User: The target is the Streptomyces killer toxin-like beta/gamma crystallin domain-containing protein from Crossiella.

Target sequence: MSTRVLTVLAMSAVSLGTVSVAPAFAINEIGALECNNPVWVDKYFIIGIRNNDGGFKRCFANAGERSLDQPGVTNFSSGNNKGWFEYEPGDGSRYRHSFGKNQSKYQRYGAVVKIHIDR

Starting nanobody, numbered sequentially along the chain: QVQLVESGGGLVQVGGSLRLSCVVSGSVKDLGLMGWYRQAPGKRREMVADIDIFDDPNYAGSVKGRFTISRDNAKKTSYLQMNNVKPEDTGVYYCRLWNFGDYWGQGTQVTVSS

Co-folded model of the target and the binder:
């Protein structure tokens, strides 16, 4: 499921004080050797990237949020994770795709810019 | 368990043609990105072509205009049509299924002779 994301920061209300943004928790990124090991494919949240030299993947684990700038994303697999990711396909907008466990999809997502994994 | 089996390799004369096939067997949820790589003696393995599930191909510059990648999802097969082959095309050709897993075939030899 993908929805268009609009981010608005409100910086002031004199009688209300300042708006604070809670820090995002960091997701663990899994190293390439473990990420490429098929034994773990059902464990991690995975994005697949296509480039001019073939493809590679990035794997993520544990609850939290992570900002990134990964162009060329063409698929994901959620493994044993629930959450969402945000992507920018190149039309000037940012979208959010929500996922449950054991889901995967091929779509030209473009740049994945944020990942969130639920506790 | 997933297996990739290449076929169609062999001896071909300069300027000739070969067609390589790669059949995917076993339980695979999605076929994903299918591709072909090659390795000549003493060199690293390099990408030749790949093709996504939308039939959108990508080619190494050295083979553009001469090679064509295609896929048949019903047969779980990818093809590499090699035309106007050159001596530098000699090597072992590996098919790759890359998706949420990363699977390679055992390779098929292509030898271009004058």
């Amino acid at each position: 499921m993908s929805t268009r994301v609009l981010t608005v920061l409100a910086m002031s209300a004199v009688s209300l004080g300042t708006v604070s943004v809670a820090p995002a928790f960091a997701i663990n990124e899994i190293g390439a050797l473990e990420c490429n090991n098929p034994v773990w494919v059902d464990k991690y949240f995975i994005i697949g990237i296509r480039n001019n030299d073939g493809g590679f993947k990035r794997c993520f684990a544990n609850a939290g949020e992570r900002s990134l700038d990964q162009p060329g994303v063409t698929n994901f697999s959620s493994g044993n994770n629930k959450g969402w990711f945000e992507y920018e396909p190149g039309d000037g907008s940012r979208y959010r795709h929500s996922f449950g466990k054991n889901q995967s999809k091929y779509q030209r997502y473009g740049a994945v810019v944020k990942i969130h994994i639920d506790r | 368990q997933v297996q990739l089996v290449e076929s169609g390799g062999g001896l071909v004369q300069v300027g000739g043609s070969l067609r390589l096939s790669c059949v995917v067997s076993g339980s695979v949820k999605d076929l994903g990105l299918m591709g072909w790589y090659r390795q000549a003696p003493g060199k690293r393995r390099e990408m030749v072509a790949d093709i996504d599930i939308f039939d959108d191909p990508n080619y190494a510059g050295s083979v553009k205009g001469r090679f064509t990648i295609s896929r048949d999802n019903a047969k779980k097969t990818s093809y590499l049509q090699m035309n106007n082959v050159k001596p530098e095309d000699t090597g072992v050709y590996y098919c790759r299924l890359w998706n949420f897993g990363d699977y390679w075939g055992q390779g098929t030899q292509v030898t271009v002779s004058s």

Advisor: Every structure and binding outcome here comes from computation rather than experiment.

User: For the first round, how does the binder mutation Asp56→Phe compare with the starting design?

Advisor: It is predicted to underperform. In CDR2, Asp56 forms a salt bridge with target Arg108, and its backbone hydrogen-bonds to target Arg50. Phenylalanine removes the negative charge, a plausible cause, though the variant has no reliable pose to confirm it. The starting design remains the running best.

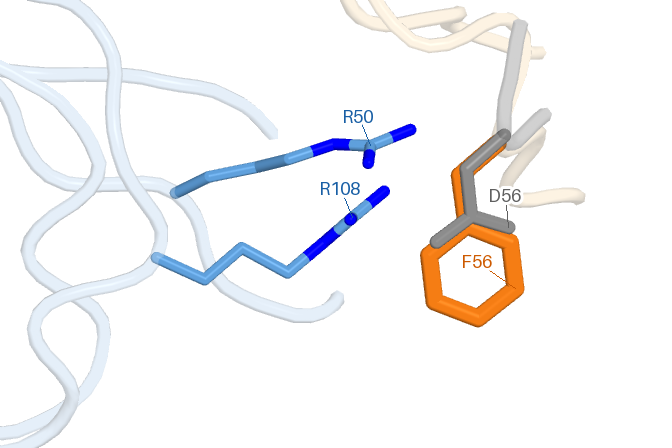
Asp56→Phe beside target Arg50 and Arg108, with the old side chain gray, the new one orange and target residues blue. In every panel, a dashed line is a polar contact in that particular model; only those that persist from model to model count as bonds in the text.

User: Should Ile53→Gly with Asn58→Asp be considered a gain-of-binding variant?

Advisor: No, it loses predicted binding and is dropped. Both positions are in CDR2: Ile53 rests against target Tyr106, while Asn58 grazes target Arg50, Asn51 and Asn52. Glycine removes a hydrophobic side chain and aspartate adds a charge, but the variant cannot be placed confidently, and either mutation could be responsible.

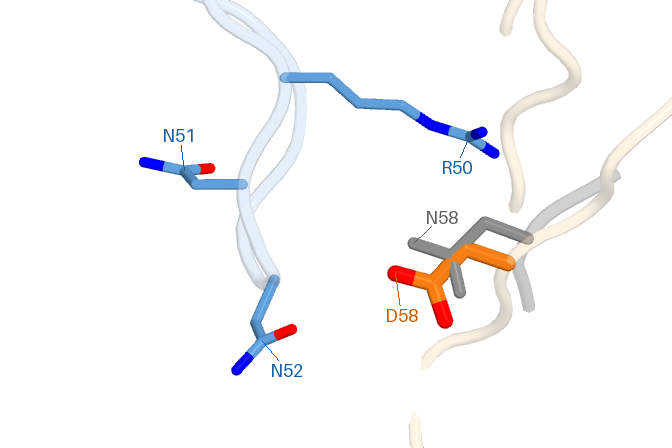
Asn58→Asp with target Arg50, Asn51 and Asn52.

User: Would Phe54→Pro hurt the binder's grip?

Advisor: Yes, it is expected to weaken binding, so Phe54 stays. Its ring lies against target Arg108, whose flat guanidinium group suits an aromatic partner. Proline gives up that surface and constrains the CDR2 backbone. Either may matter, as no dependable pose emerges.

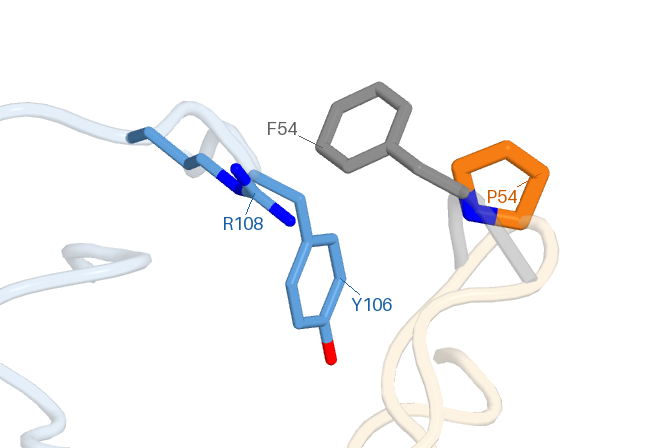
Phe54→Pro with target Tyr106 and Arg108.

User: How would binding shift if the binder took on Asp102→Gln?

Advisor: It is predicted to strengthen, making this the running best. The mutation removes a negative charge from CDR3, but neither side chain touches the target consistently, so the contacts do not explain the gain.

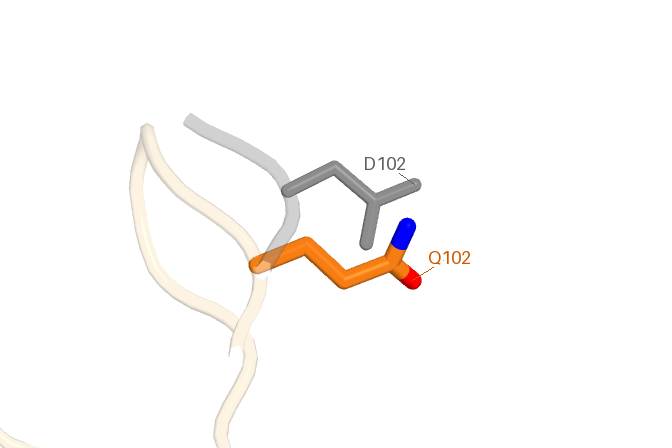
Asp102→Gln, with no target residue near enough to draw.

User: Should I worry about what Asp55→Gly does to binding?

Advisor: Yes, predicted binding worsens sharply, and the mutation is discarded. Neither residue at this CDR2 position has a lasting target contact. Elsewhere, binder Asp30 gains a hydrogen bond to target Tyr106, but binder Arg96 loses its bond to the backbone of target Gly55, and binder Trp98 leaves target Asn75. Glycine may loosen the loop, with effects that spread across the interface.

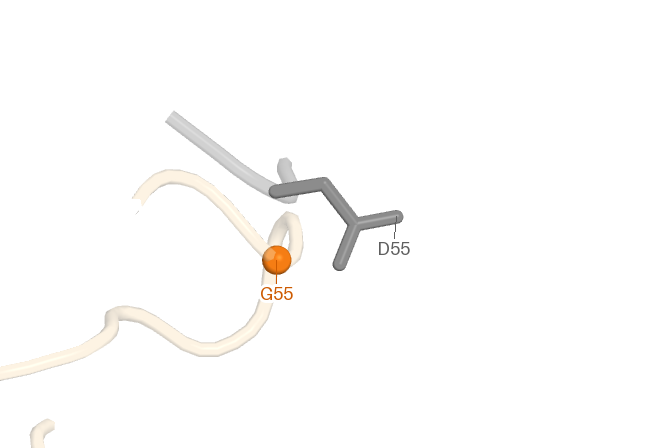
Asp55→Gly, with no target residue within drawing range.

User: If the binder carried Asp52→Gln, would binding get stronger?

Advisor: No, it is predicted to weaken greatly, so Asp52 stays. This CDR2 residue sits against target Arg50 and forms a salt bridge with it. Glutamine is longer and neutral, and the variant has no trustworthy pose. The likely inference is that the charge pair helps anchor the binder.

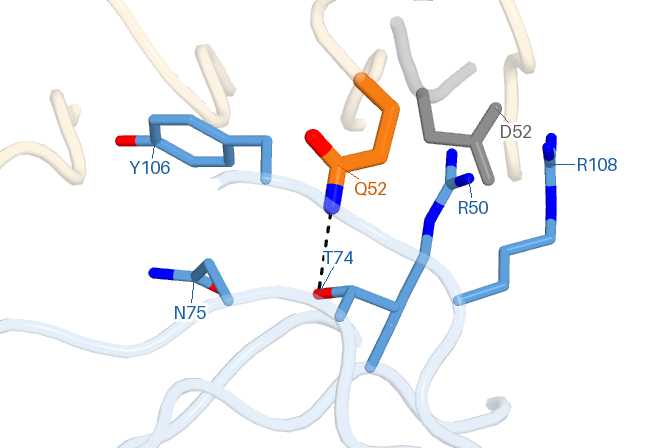
Asp52→Gln with target Arg50, Thr74, Asn75, Tyr106 and Arg108.

User: Evaluate Asn58→Gln with Gly101→Asn against the running best.

Advisor: The pair is predicted to outperform it by a wide margin and becomes the running best. Like Asn58 in the previous best, Gln58 hydrogen-bonds to the backbone of target Asn51, but the longer side chain also packs against target Arg50. In CDR3, Asn101 brushes target Lys57, where glycine had no steady contact.

Elsewhere, binder Asp30 gains a hydrogen bond to target Tyr106, and binder Leu33 reaches target Gly54. Binder Phe100 trades target Ser104 and Tyr106 for Ile46, while binder Trp98 leaves target Asn75. The interface may be settling into a better fit, but neither mutation can be credited alone.

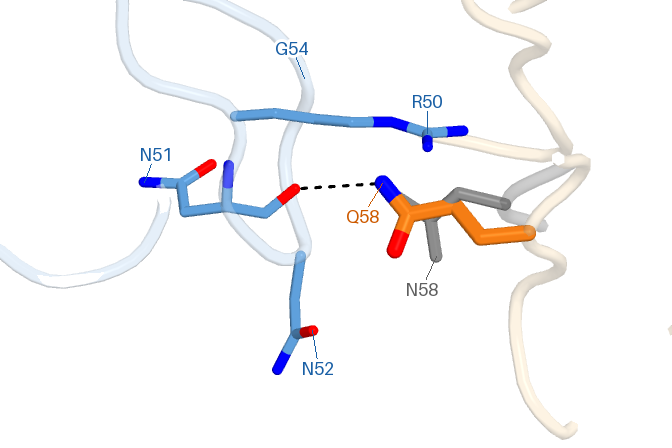
Asn58→Gln with target Arg50, Asn51, Asn52 and Gly54.

User: Does Asp52→Tyr count as a gain-of-binding mutation?

Advisor: No, the modelled loss is large, and it is not kept. The salt bridge to target Arg50 disappears and the pose shifts, putting tyrosine against target Thr74, Tyr106, Gln107 and Arg108. Binder Gln58 and Trp98 find new hydrogen bonds, but framework residues Tyr37 and Met47 lose target Asp53. Glutamine and tyrosine both lack the negative charge, which suggests that it holds the binder in register.

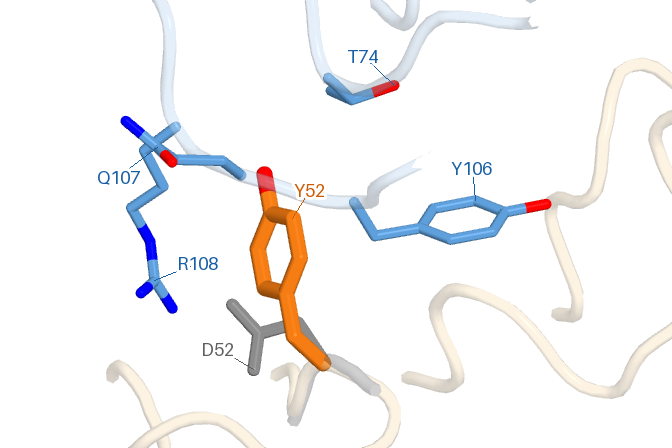
Asp52→Tyr with target Thr74, Tyr106, Gln107 and Arg108, the old binder laid onto the new pose.

User: Would Phe100→Gly loosen the binder's hold?

Advisor: Yes, predicted binding falls steeply, so Phe100 remains. This CDR3 ring covers a patch of target strands comprising Ile46, Ile47, Gly48, Lys57, Asn75, Phe76 and Ser77. Glycine keeps the main-chain hydrogen bond to target Lys57 but loses all that packing, so the buried ring surface appears to be what counts.

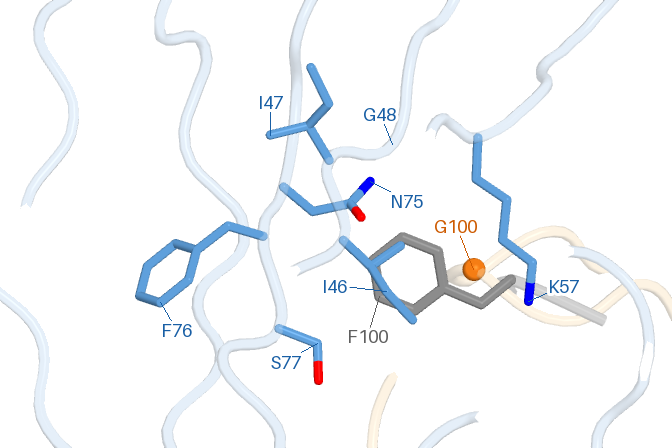
Phe100→Gly with target Ile46, Ile47, Gly48, Lys57, Asn75, Phe76 and Ser77.

User: How would binding shift with Asp30→Ala and Phe100→Glu together?

Advisor: It is expected to weaken greatly, and both are dropped. In CDR1, Asp30 packs against target Tyr106 and hydrogen-bonds to it, a bond alanine's side chain cannot make. Glutamate replaces the Phe100 ring with a charge, probably a poor match for that partly hydrophobic patch. No convincing pose results. The loss fits the glycine result at position 100, though alanine's share is unknown.

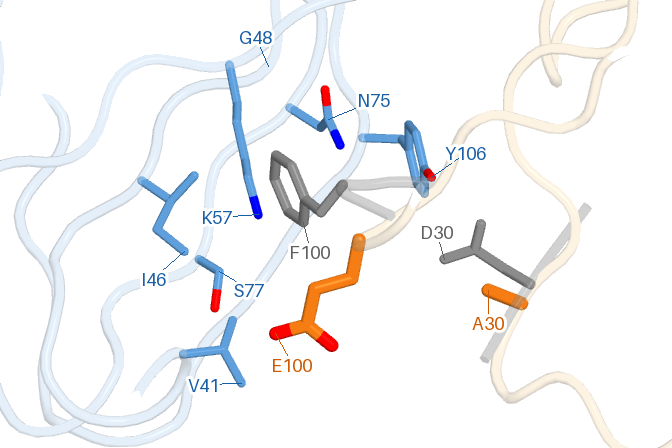
Phe100→Glu and Asp30→Ala laid onto the earlier pose, with target Val41, Ile46, Gly48, Lys57, Asn75, Ser77 and Tyr106.

User: Is Gln102→Asp anything to worry about?

Advisor: No, it is predicted to enhance binding and becomes the running best. This restores the starting residue, now alongside Gln58 and Asn101. Again neither side chain holds a target contact. Each direction has come out ahead once, so the effect may depend on the surrounding sequence or reflect variability in the predictions.

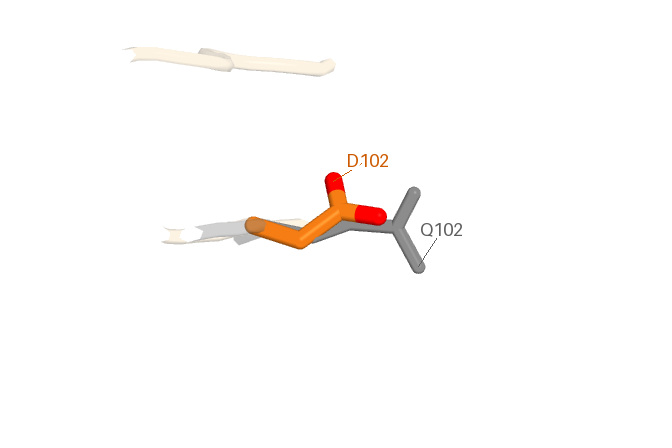
Gln102→Asp, with no target residue close enough to show.

User: If the binder carried Leu33→Ile and Gln58→Lys, would it bind more strongly?

Advisor: No, predicted binding is much weaker, and the pair is set aside. In CDR1, Ile33 keeps leucine's contact with target Arg50 but loses target Gly54. Lys58 still lies against target Arg50, but it gives up the hydrogen bond to the target's Asn51 backbone and brings like charges together. Binder Phe100 also loses target Gly48 and Lys57, while binder Trp98 regains target Asn75. Repulsion is a plausible contributor, though the mutations are not separated.

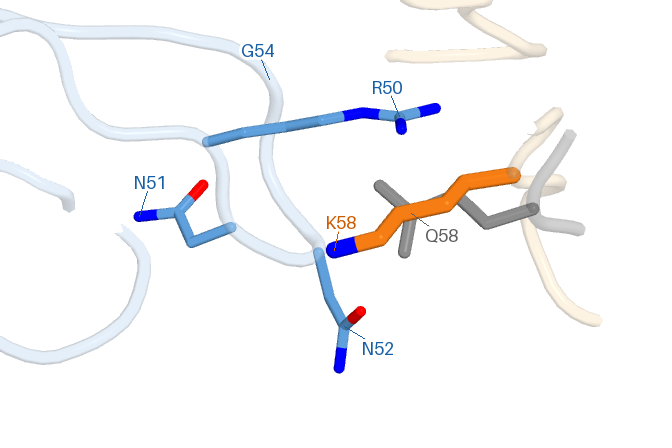
Gln58→Lys with target Arg50, Asn51, Asn52 and Gly54.

User: How do Asp30→Arg and Asp52→Gln together compare with the running best?

Advisor: They are predicted to underperform badly, so neither is kept. Arg30 loses target Tyr106 and only skims target Asp42, Ser77 and Ser104. Gln52 gives up the salt bridge to target Arg50, instead lying against target Tyr106 and hydrogen-bonding to its backbone. The pose shifts, pulling the framework off target Asp53 and bringing binder Arg96 near the like charge of target Arg50. Asp52→Gln already fared poorly alone, so Arg30's contribution is unclear.

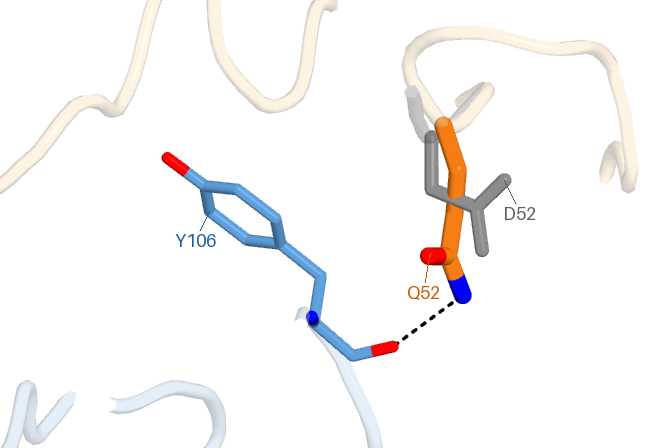
Asp52→Gln with target Tyr106, the old binder laid onto the new pose.

User: Should Asp50→Thr be considered a gain-of-binding variant?

Advisor: No, it loses a great deal of predicted binding, and Asp50 stays. This CDR2 residue engages target Arg50 through both a main-chain hydrogen bond and a salt bridge. Threonine keeps the former but replaces the latter with an ordinary hydrogen bond. Binder Gln58 also loses its bond to target Asn51, and binder Phe100 slips off target Ile47 and Gly48. Polarity alone seems an inadequate substitute for charge.

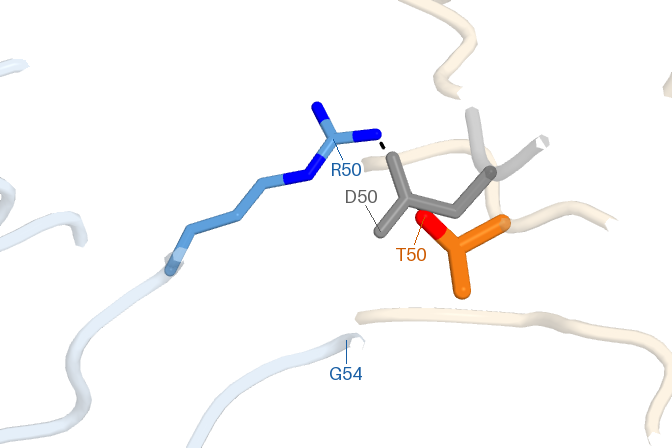
Asp50→Thr with target Arg50 and Gly54.

User: Would Phe54→Tyr hurt the binder's grip?

Advisor: Yes, modelled binding weakens, and the running best is unchanged. Phe54 now spans target Tyr106, Gln107 and Arg108, whereas tyrosine keeps only Arg108. Binder Asp52 gains a salt bridge to target Arg108, but binder Phe100 loses target Ile47. Together with the proline result, this suggests a close fit for phenylalanine that even an added hydroxyl disturbs.

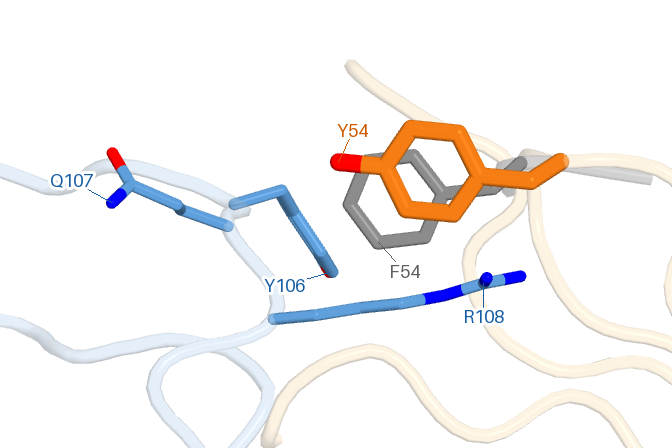
Phe54→Tyr with target Tyr106, Gln107 and Arg108.

User: What happens to binding if the binder takes on Leu33→Tyr?

Advisor: It is predicted to weaken markedly, so Leu33 stays. Tyrosine keeps target Arg50, loses Gly54 and reaches Thr74 and Tyr106, hydrogen-bonding to Thr74. Despite some gains elsewhere, binder Asp50 loses its main-chain bond to target Arg50, and binder Trp98 loses target Phe56 and Lys57. The bulkier ring probably makes its contacts at its neighbors' expense.

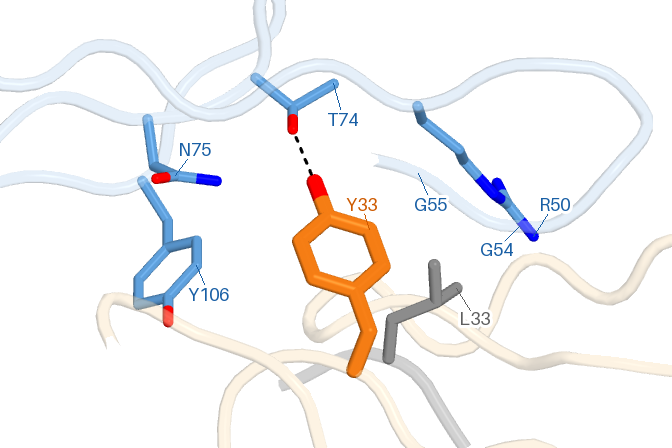
Leu33→Tyr with target Arg50, Gly54, Gly55, Thr74, Asn75 and Tyr106.

User: Should Asp30→Gln worry me?

Advisor: Yes, binding is predicted to worsen, and Asp30 is retained. Glutamine still rests against target Tyr106 but no longer hydrogen-bonds to it. The shorter, charged aspartate may be better placed to accept that bond.

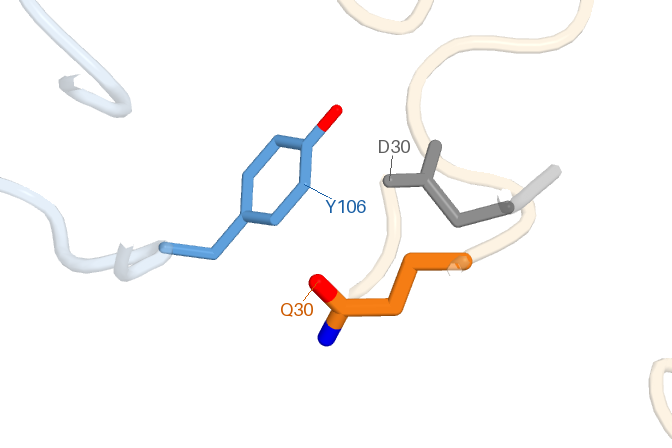
Asp30→Gln with target Tyr106.

User: Which design comes out best overall, and what does this target want from a binder?

Advisor: The best carries only Asn58→Gln and Gly101→Asn, since position 102 returns to aspartate. It is predicted to bind far better than the start, with a confidently modelled interface.

Final sequence: QVQLVESGGGLVQVGGSLRLSCVVSGSVKDLGLMGWYRQAPGKRREMVADIDIFDDPQYAGSVKGRFTISRDNAKKTSYLQMNNVKPEDTGVYYCRLWNFNDYWGQGTQVTVSS

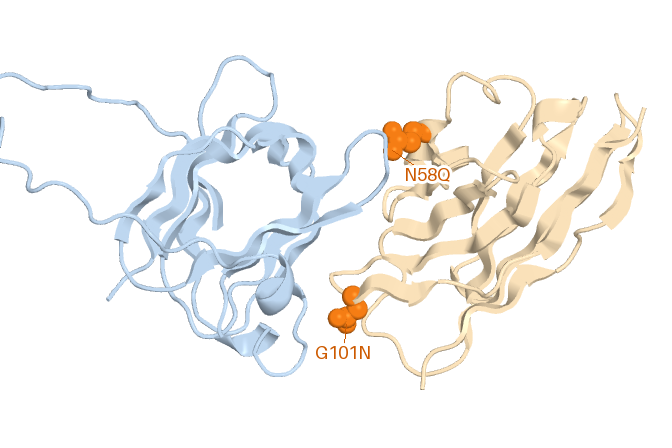
The final complex, with the target pale blue, the binder pale orange and the side chains that differ from the start as orange spheres.

The predictions favor acidic side chains facing the target's arginines: binder Asp50 and Asp52 for Arg50, and binder Asp56 for Arg108. They also favor phenylalanine at binder position 100, covering the strand patch around target Ile46 and Phe76, and at position 54, across target Tyr106 to Arg108.

Around these anchors, the favored binder has a hydrogen-bonding aspartate at 30, a moderately sized leucine at 33 and a neutral glutamine at 58, the last supported only together with Asn101. Binder Tyr37, Met47, Arg96 and Trp98 contact the target's stretch from Asp53 to Lys57, but are never varied here.

The predictions argue against neutralizing those aspartates, stripping or altering the phenylalanine rings, and adding bulk at 33. More tentatively, they disfavor positive charge beside target Arg50. They also favor keeping binder Asp55, which seems to matter without any steady contact of its own.